# Reviewing a nanobody against an Abi family protein

The nanobody covers a largely helical surface of an Abi family protein from Enterobacterales. Tyrosine, leucine and phenylalanine side chains lie among charged ones, and an adjoining loop presents two acidic residues.

Target sequence: MPTTLYSKPYRTPADLINDLKSKKLEFLDEAEAENTLSQISYYHFKIYLHPLLDPASPGGKHYRKDEYFEYGVELYRFDEKLRVLLFGVIARRLC

Starting nanobody: QVQLQESGGGLVQPGGSLRLSCAASGTILEISVFGWYRQAPGKERELVASIFFLGRTIYAESVEGRFTISRDNVKNTLYLQMNSLKPEDTAMYYCRDHGSDSWGQGTQVTVSS

Predicted complex (target, then binder):
């Protein structure tokens, strides 16, 4: 029997924002957050939201008070820049 | 462990200026995000400004153009320059090191005639 993709439903950027807000994550600019989420893979991006989770919350699924989506975006962009920088160093040394 | 100490608060008239300082000590990560928050009586604490480890700054809409966050990595000191102060800016101001989730004890800013 074929496995359907229905078990992993697609969520729009707006749906993702609403889900994150239900987990108490705050947003400085929801329109820009929606734009960002339309341009990146959420499954990859969400690992940068993990440091913002409150481990004392039920199941560790809610964010700490005063945590903002934009902090996750900055972590994501920093890690991207770091990978580019490190790749350049490694490539130079292998040459 | 990061210890944060705010200073520079006080009483000022509308249209005045203040400069807040936050001295950080202990084990400080250079890649940390620092921020200023404020809490007025009867209101929830809100973000005022953040400065990220690559130098990007973010401001709450209510203070943009009037407040400037900056950081001295040599002195490990965070600053908030507050210009054109309004009565609505009256609050307890806190600095935060996001990396260690450390908060200062706060400094009071009061804007009244």
């Amino acid at each position: 029997m074929p496995t359907t993709l229905y078990s992993k439903p697609y969520r729009t950027p707006a749906d993702l924002i609403n889900d994150l807000k239900s987990k108490k994550l705050e947003f400085l600019d929801e329109a820009e957050a929606e734009n960002t989420l339309s341009q990146i893979s959420y499954y990859h991006f969400k690992i940068y939201l993990h440091p913002l989770l409150d481990p004392a919350s039920p199941g560790g699924k809610h964010y700490r008070k005063d945590e903002y989506f934009e902090y996750g975006v900055e972590l994501y962009r920093f890690d991207e820049k770091l990978r580019v920088l490190l790749f350049g160093v490694i490539a130079r040394r292998l040459c | 462990q990061v210890q944060l100490q705010e200073s520079g608060g006080g009483l000022v008239q509308p249209g005045g200026s203040l400069r807040l300082s936050c001295a950080a000590s202990g084990t400080i990560l250079e890649i940390s995000v620092f921020g200023w928050y404020r809490q007025a009586p009867g209101k929830e604490r809100e973000l005022v400004a953040s400065i990220f480890f690559l130098g990007r700054t973010i401001y709450a809409e209510s203070v943009e153009g009037r407040f400037t966050i900056s950081r001295d990595n040599v002195k490990n000191t965070l600053y908030l320059q507050m210009n054109s102060l309004k009565p609505e800016d009256t609050a307890m101001y806190y600095c935060r090191d996001h990396g260690s989730d450390s908060w200062g004890q706060g400094t009071q800013v009061t804007v009244s005639s």

Numbering runs sequentially along each chain, not by an antibody scheme. All structures and outcomes come from computing and comparing predicted interfaces, not from measurement.

Initially, the binding loops CDR1 and CDR2 cover the target helix bearing Tyr71, Glu74, Leu75 and Phe78, while CDR3 and the framework meet target Asp66 and Glu67. Each candidate is made from the working design, the best so far, and compared with it.

## Phenylalanine 52 to valine

Binder Phe52, in CDR2, rests against target Tyr71 and Glu74. As long as valine replaces it, the binder is predicted to underperform the working design, and the swap is dropped. The candidate cannot be placed reliably; a short, branched side chain may fail to reach the surface that the ring covers.

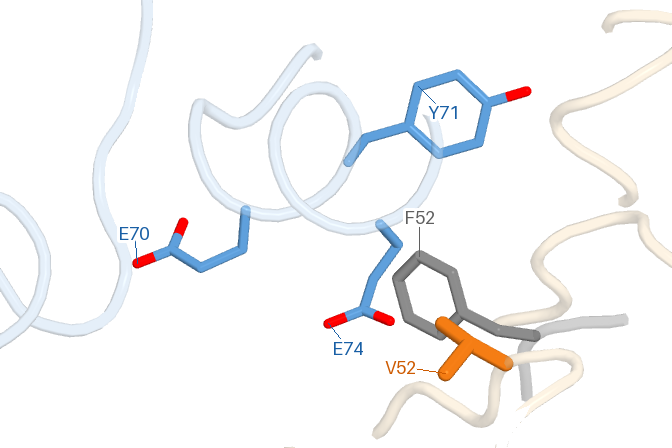
Phenylalanine 52 to valine, with the old side chain gray, the new one orange, and target Glu70, Tyr71 and Glu74 blue. Dashes in these pictures mark polar contacts in a single prediction; the text follows the consensus of the predictions, so the two can differ.

## Phenylalanine 53 to isoleucine, arginine 56 to tryptophan

In CDR2, binder Phe53 touches target Leu75 and Phe78, and binder Arg56 forms a salt bridge with target Glu74. Predicted binding under these swaps is impaired, so neither is kept. No dependable arrangement emerges. Tryptophan cannot replace the charge pair, but the cost could lie with either swap.

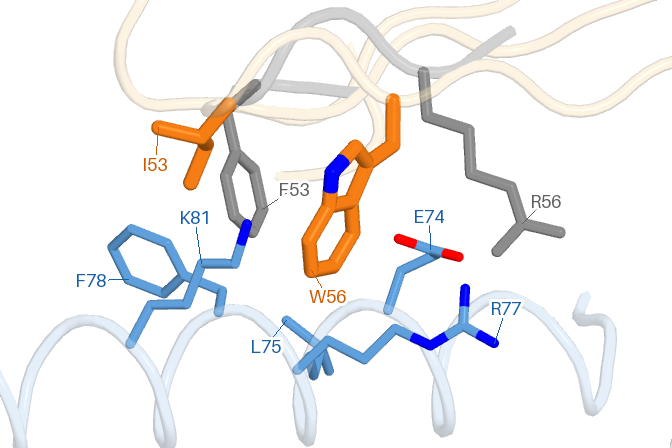
Phenylalanine 53 to isoleucine and arginine 56 to tryptophan, with target Glu74, Leu75 and Phe78.

## Phenylalanine 53 to arginine, histidine 98 to lysine

Binder Phe53 covers target Leu75 and Phe78, while His98 in CDR3 hydrogen-bonds to target Glu67 and touches target Tyr71. Our model estimates that the swaps diminish binding, and both are discarded. The geometry is uncertain, though flexible, charged chains may be poor substitutes for rings on this partly nonpolar surface.

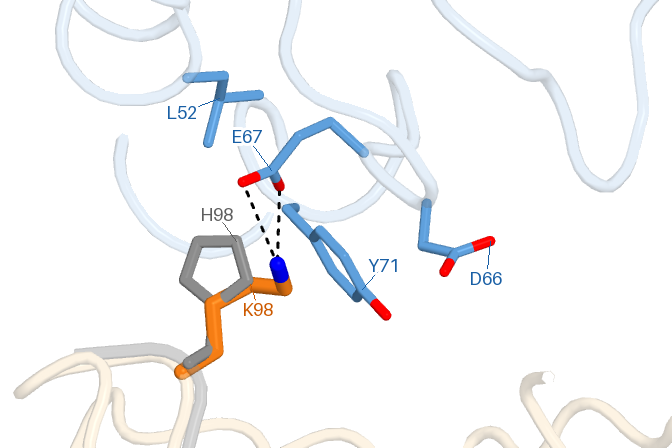
Histidine 98 to lysine, with target Leu52, Asp66, Glu67 and Tyr71.

## Phenylalanine 52 to tyrosine, phenylalanine 53 to threonine

These neighboring CDR2 rings together span target Tyr71, Glu74, Leu75 and Phe78. Following the swaps, computed binding is reduced, and the working design stands. The model settles on no clear placement. Each swap introduces a hydroxyl that could be costly to bury, and threonine also offers less packing surface.

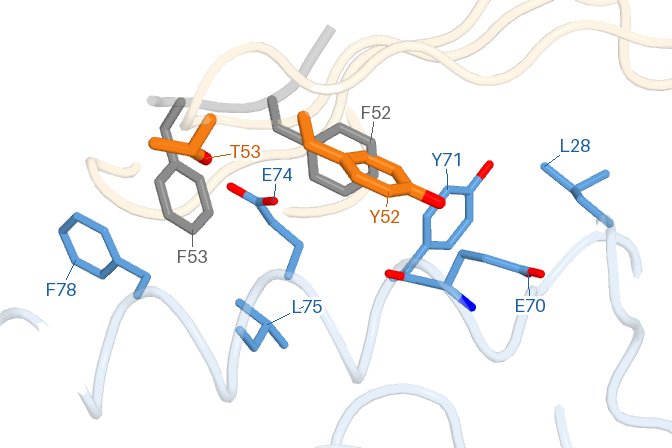
Phenylalanine 52 to tyrosine and phenylalanine 53 to threonine, with target Tyr71, Glu74, Leu75 and Phe78.

## Isoleucine 31 to aspartate, glycine 99 to arginine

Ile31 in CDR1 leans on target Phe78, whereas Gly99 in CDR3 has no consistent partner. In terms of predicted binding, the pair is an improvement over the working design and is carried forward. Neither new residue holds a steady contact with the target, so the contacts leave this gain unexplained.

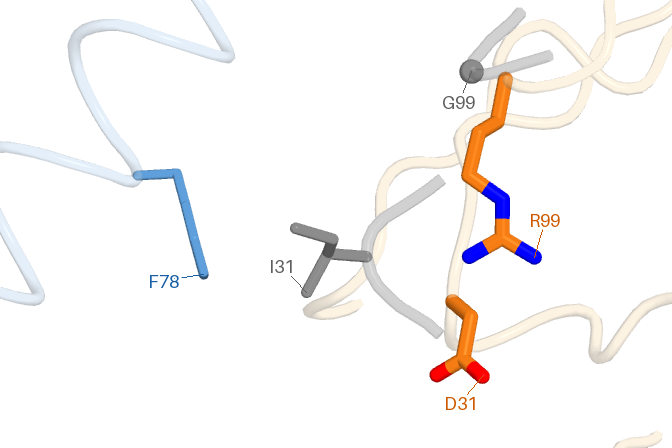
Isoleucine 31 to aspartate and glycine 99 to arginine, with target Phe78.

## Phenylalanine 52 to leucine, histidine 98 to isoleucine

Binder Phe52 lies against target Tyr71 and Glu74; binder His98 touches the same tyrosine and hydrogen-bonds to target Glu67. As long as both swaps are included, the binder is expected to outbind the working design, so both are adopted.

The nanobody shifts on the target. Its Leu52 keeps the old ring's partners, and its Ile98 touches only target Tyr71. Binder Asp31 and Val33 now reach target Phe78 and Leu75, respectively. Binder Tyr37 lets go of target Asp66 and Tyr71, while the backbone of binder Leu47 gains a hydrogen bond to that aspartate. The gain may come from this reseating, with neither swap creditable alone.

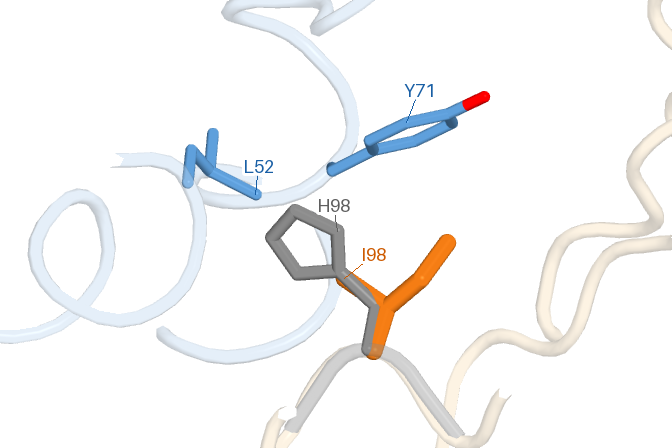
Histidine 98 to isoleucine, with target Leu52 and Tyr71 and the old binder laid onto the new pose.

## Phenylalanine 53 to valine

Binder Phe53 now contacts target Glu74, Leu75 and Phe78, and its backbone hydrogen-bonds to the glutamate. Modelled binding under the swap is improved, and valine joins the working design. It gives up target Leu75 but retains the other contacts. A compact, branched side chain seems to suit the shifted interface better than a large ring.

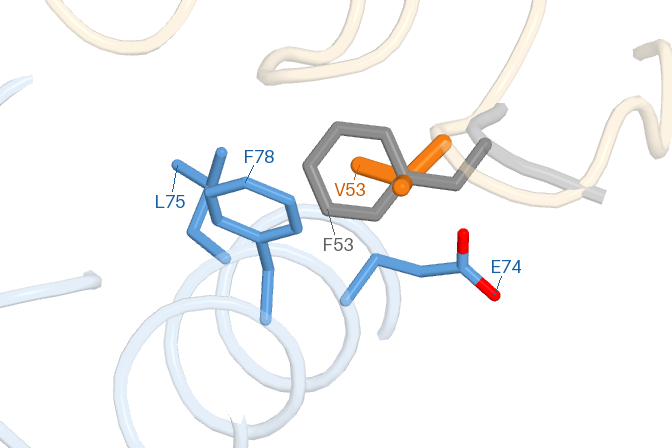
Phenylalanine 53 to valine, with target Glu74, Leu75 and Phe78.

## Leucine 54 to methionine

Leu54 in CDR2 engages target Glu74 through a backbone hydrogen bond. Our model estimates that methionine leaves binding essentially unchanged, so leucine stays. The bond persists, and because it comes from the main chain, exchanging similarly sized nonpolar side chains probably matters little.

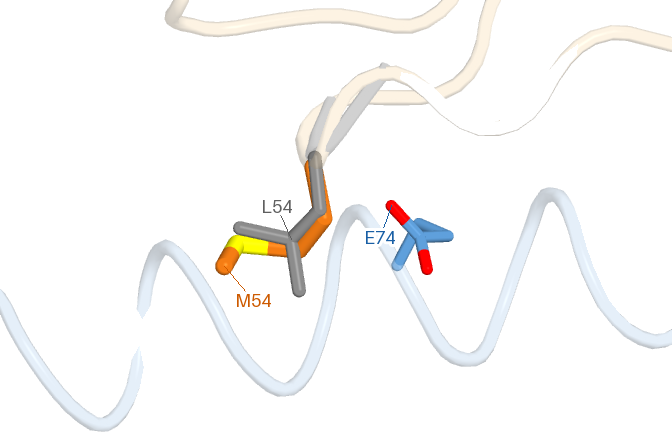
Leucine 54 to methionine, with target Glu74.

## Aspartate 31 to tryptophan, arginine 99 to isoleucine

Binder Asp31 touches target Phe78. Binder Arg99 by now lies along target Leu75 and forms a salt bridge with target Asp79. Following the swaps, predicted binding is sharply reduced, and both are rejected.

Binder Trp31 still meets target Phe78, and binder Ile99 touches target Pro51 and Leu75, but the bridge to target Asp79 disappears. Binder Arg96 also loses its hydrogen bond to the backbone of target Pro51. New salt bridges elsewhere apparently do not compensate. The missing charge is a plausible cause, though tryptophan may contribute.

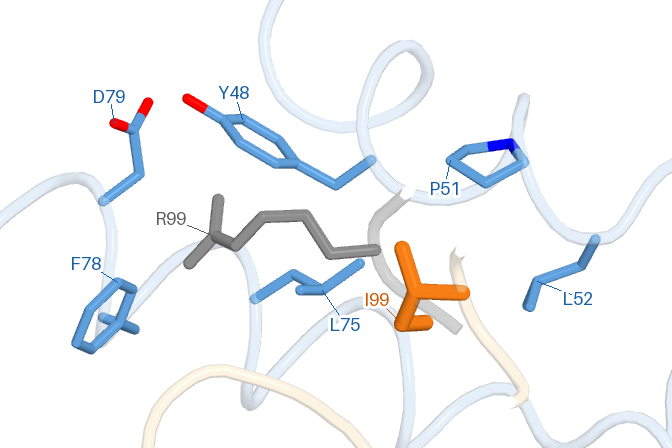
Arginine 99 to isoleucine, with target Pro51, Leu75 and Asp79.

## Leucine 52 to phenylalanine, valine 53 to isoleucine

Binder Leu52 sits against target Tyr71 and Glu74, and binder Val53 against target Glu74 and Phe78. In terms of computed binding, these swaps are a step up from the working design, and both are retained.

The restored ring adds a contact with target Glu70, while isoleucine preserves valine's contacts, including the backbone hydrogen bond. Binder Val33 moves from target Leu75 to Glu74. Slightly larger side chains may fill the space along the helix better, although their contributions cannot be separated.

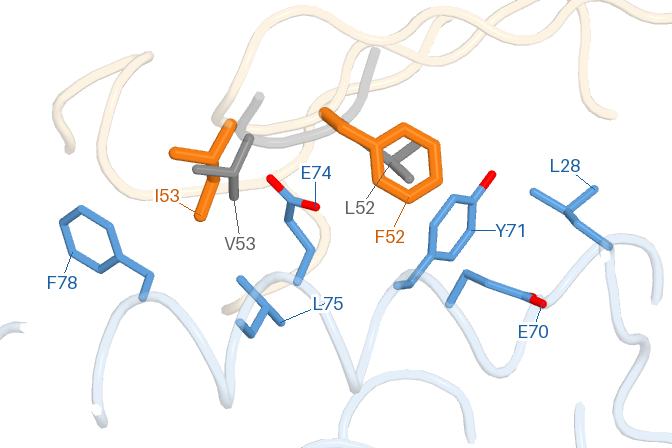
Leucine 52 to phenylalanine and valine 53 to isoleucine, with target Glu70, Tyr71, Glu74 and Phe78.

## Phenylalanine 52 to tryptophan

Binder Phe52 contacts target Glu70, Tyr71 and Glu74. As long as tryptophan takes its place, the binder is predicted to fall far short of the working design, so phenylalanine remains. No trustworthy complex results. The double ring may be too large for a site that accommodates leucine or phenylalanine.

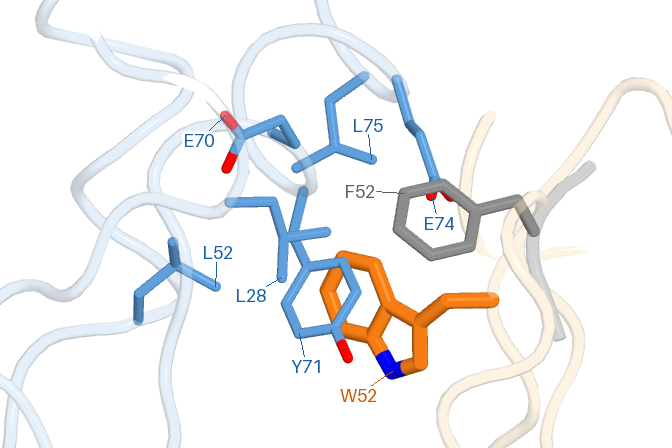
Phenylalanine 52 to tryptophan, with target Leu28, Glu70, Tyr71 and Glu74.

## Phenylalanine 52 to tyrosine, arginine 96 to isoleucine

Binder Phe52 rests on target Glu70, Tyr71 and Glu74. Arg96 in CDR3 forms a salt bridge with target Glu67 and hydrogen-bonds to the backbone of target Pro51, close to the like charge of target Arg64. Expected binding under these swaps is severely impaired, and they are set aside.

The candidate's placement is unresolved. Isoleucine can make neither of arginine's polar interactions, and tyrosine's hydroxyl may fit poorly; either could explain the loss.

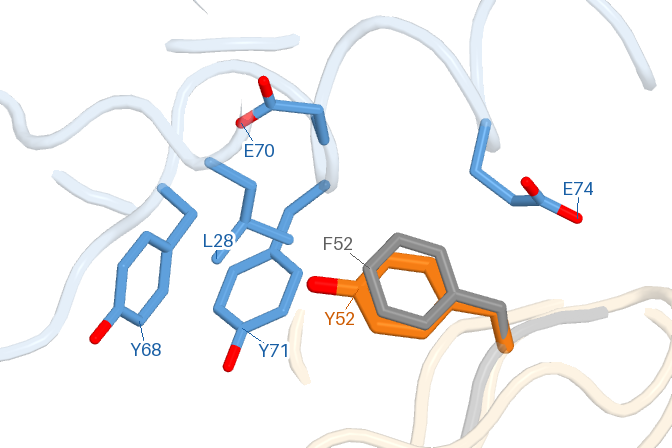
Phenylalanine 52 to tyrosine, laid onto the earlier design's pose, with target Glu70, Tyr71 and Glu74.

## Aspartate 31 to arginine, arginine 96 to alanine

Binder Asp31 meets target Phe78, while binder Arg96 links target Pro51 and Glu67. Our model estimates that the swaps greatly diminish binding, so neither survives. There is no reliable structure to inspect. Removing the CDR3 arginine's polar links is again suspect, but so is reversing the charge in CDR1.

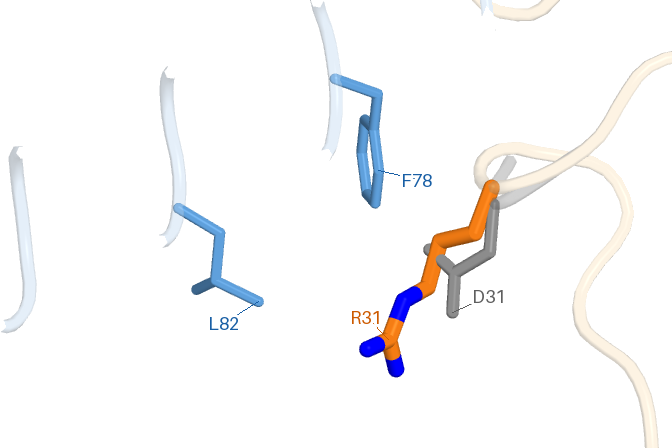
Aspartate 31 to arginine, laid onto the earlier design's pose, with target Phe78 and Leu82.

## Isoleucine 53 to leucine, isoleucine 58 to tryptophan

In CDR2, binder Ile53 touches target Glu74 and Phe78, and binder Ile58 touches target Leu28 and Tyr68. Following the swaps, modelled binding is much reduced, and both isoleucines stay.

Binder Leu53 keeps only the backbone hydrogen bond to target Glu74, and binder Trp58 loses target Tyr68. In the framework, Tyr37 regains its early contacts as Leu47 releases target Asp66. Altered branching, added bulk or both may disturb how the nanobody sits.

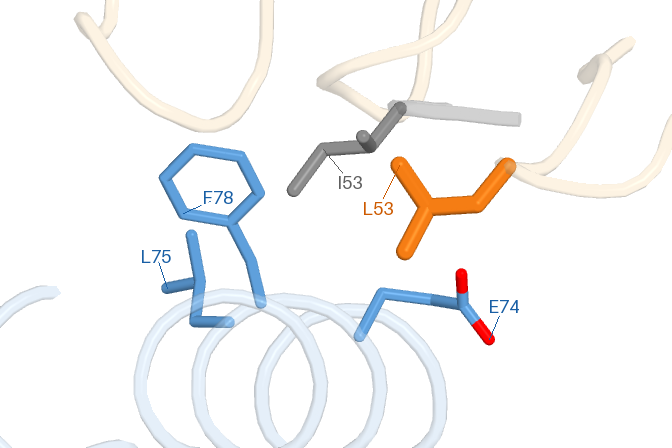
Isoleucine 53 to leucine, with target Glu74, Leu75 and Phe78.

## Serine 32 to alanine, leucine 54 to phenylalanine

Ser32 in CDR1 only grazes target Leu75, and the backbone of binder Leu54 bonds to target Glu74. In terms of predicted binding, the pair is a step backward from the working design and is not kept.

Alanine remains marginal, while the new ring adds packing against target Glu74 and Phe78. Binder Ile53 gains target Leu75, but binder Asp101 loses target Pro51. Extra contact at CDR2 may come at the expense of CDR3.

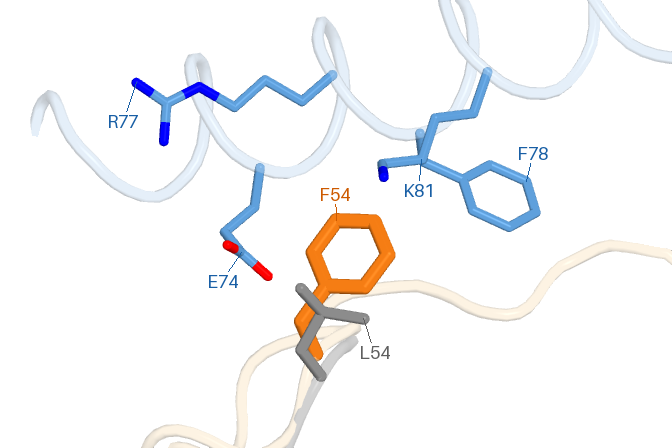
Leucine 54 to phenylalanine, with target Glu74, Arg77, Phe78 and Lys81.

## Arginine 96 to lysine, aspartate 101 to glutamate

Binder Arg96 bonds to target Pro51 and Glu67. Asp101, also in CDR3, touches that proline and forms a salt bridge with target Arg64. As long as these swaps are included, the binder is expected to trail the working design by a wide margin, so they are dropped.

The model finds no convincing fit. Both charges are conserved, which suggests that side-chain length or hydrogen-bond geometry matters at one or both positions.

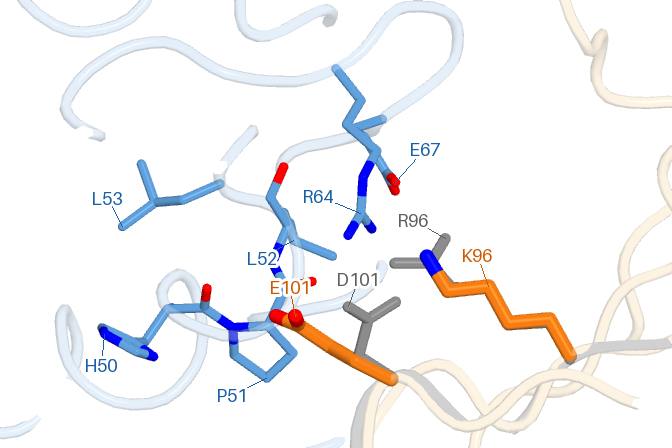
Arginine 96 to lysine and aspartate 101 to glutamate, laid onto the earlier design's pose, with target Pro51, Arg64 and Glu67.

## Arginine 99 to leucine

Binder Arg99 lies against target Leu75 and pairs with target Asp79. Predicted binding under this swap is heavily impaired, and arginine stays.

Leucine touches target Glu74 and Leu75 but cannot form the salt bridge. Binder Ser50 and Ile53 lose their packing against target Tyr71 and Phe78, respectively, and binder Arg96 loses its bond to target Pro51. This lone swap shows that the arginine matters, probably because its charge pair helps position the wider interface.

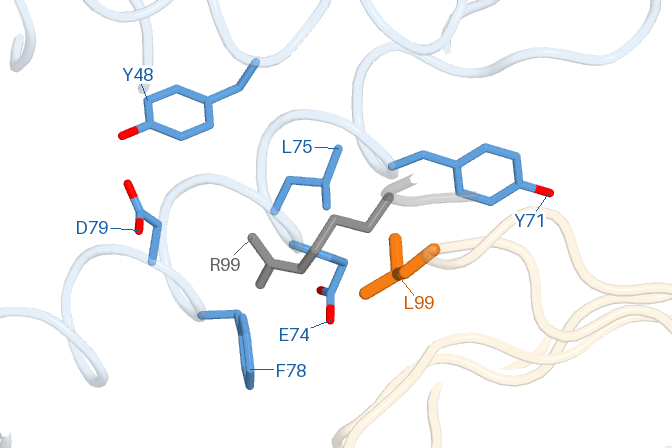
Arginine 99 to leucine, with target Glu74, Leu75 and Asp79.

## The resulting design and what the target wants

The best design carries isoleucine 31 to aspartate, phenylalanine 53 to isoleucine, histidine 98 to isoleucine and glycine 99 to arginine. It is predicted to bind far better than the starting nanobody, and its interface is modelled with confidence.

Final nanobody: QVQLQESGGGLVQPGGSLRLSCAASGTILEDSVFGWYRQAPGKERELVASIFILGRTIYAESVEGRFTISRDNVKNTLYLQMNSLKPEDTAMYYCRDIRSDSWGQGTQVTVSS

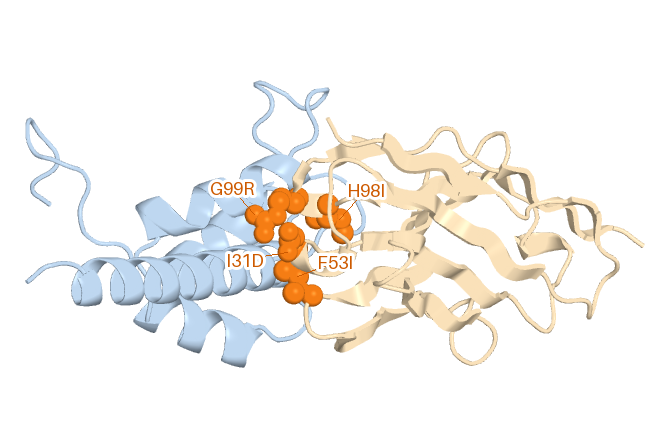
The whole final complex, with the target pale blue, the binder pale orange and side chains that differ from the start as orange spheres.

Along the target helix, the predictions favor nonpolar side chains of moderate size: phenylalanine at binder position 52 against target Glu70, Tyr71 and Glu74, and isoleucine or valine at binder position 53 against target Phe78. The backbone at binder positions 53 and 54 supplies hydrogen bonds to target Glu74. Binder Asp31, Ile58 and Ile98 add packing, though none is tested alone.

In CDR3, the predictions favor precisely placed charges: binder Arg99 for target Asp79, binder Arg96 for target Glu67, and binder Asp101 for target Arg64. Only the first is supported by a single swap. They disfavor a nonpolar replacement for binder Arg99, and valine or tryptophan at binder position 52. Paired swaps also warn, less conclusively, against tyrosine at that position, bulky rings at binder positions 54 and 58, and even charge-preserving changes to binder Arg96 and Asp101.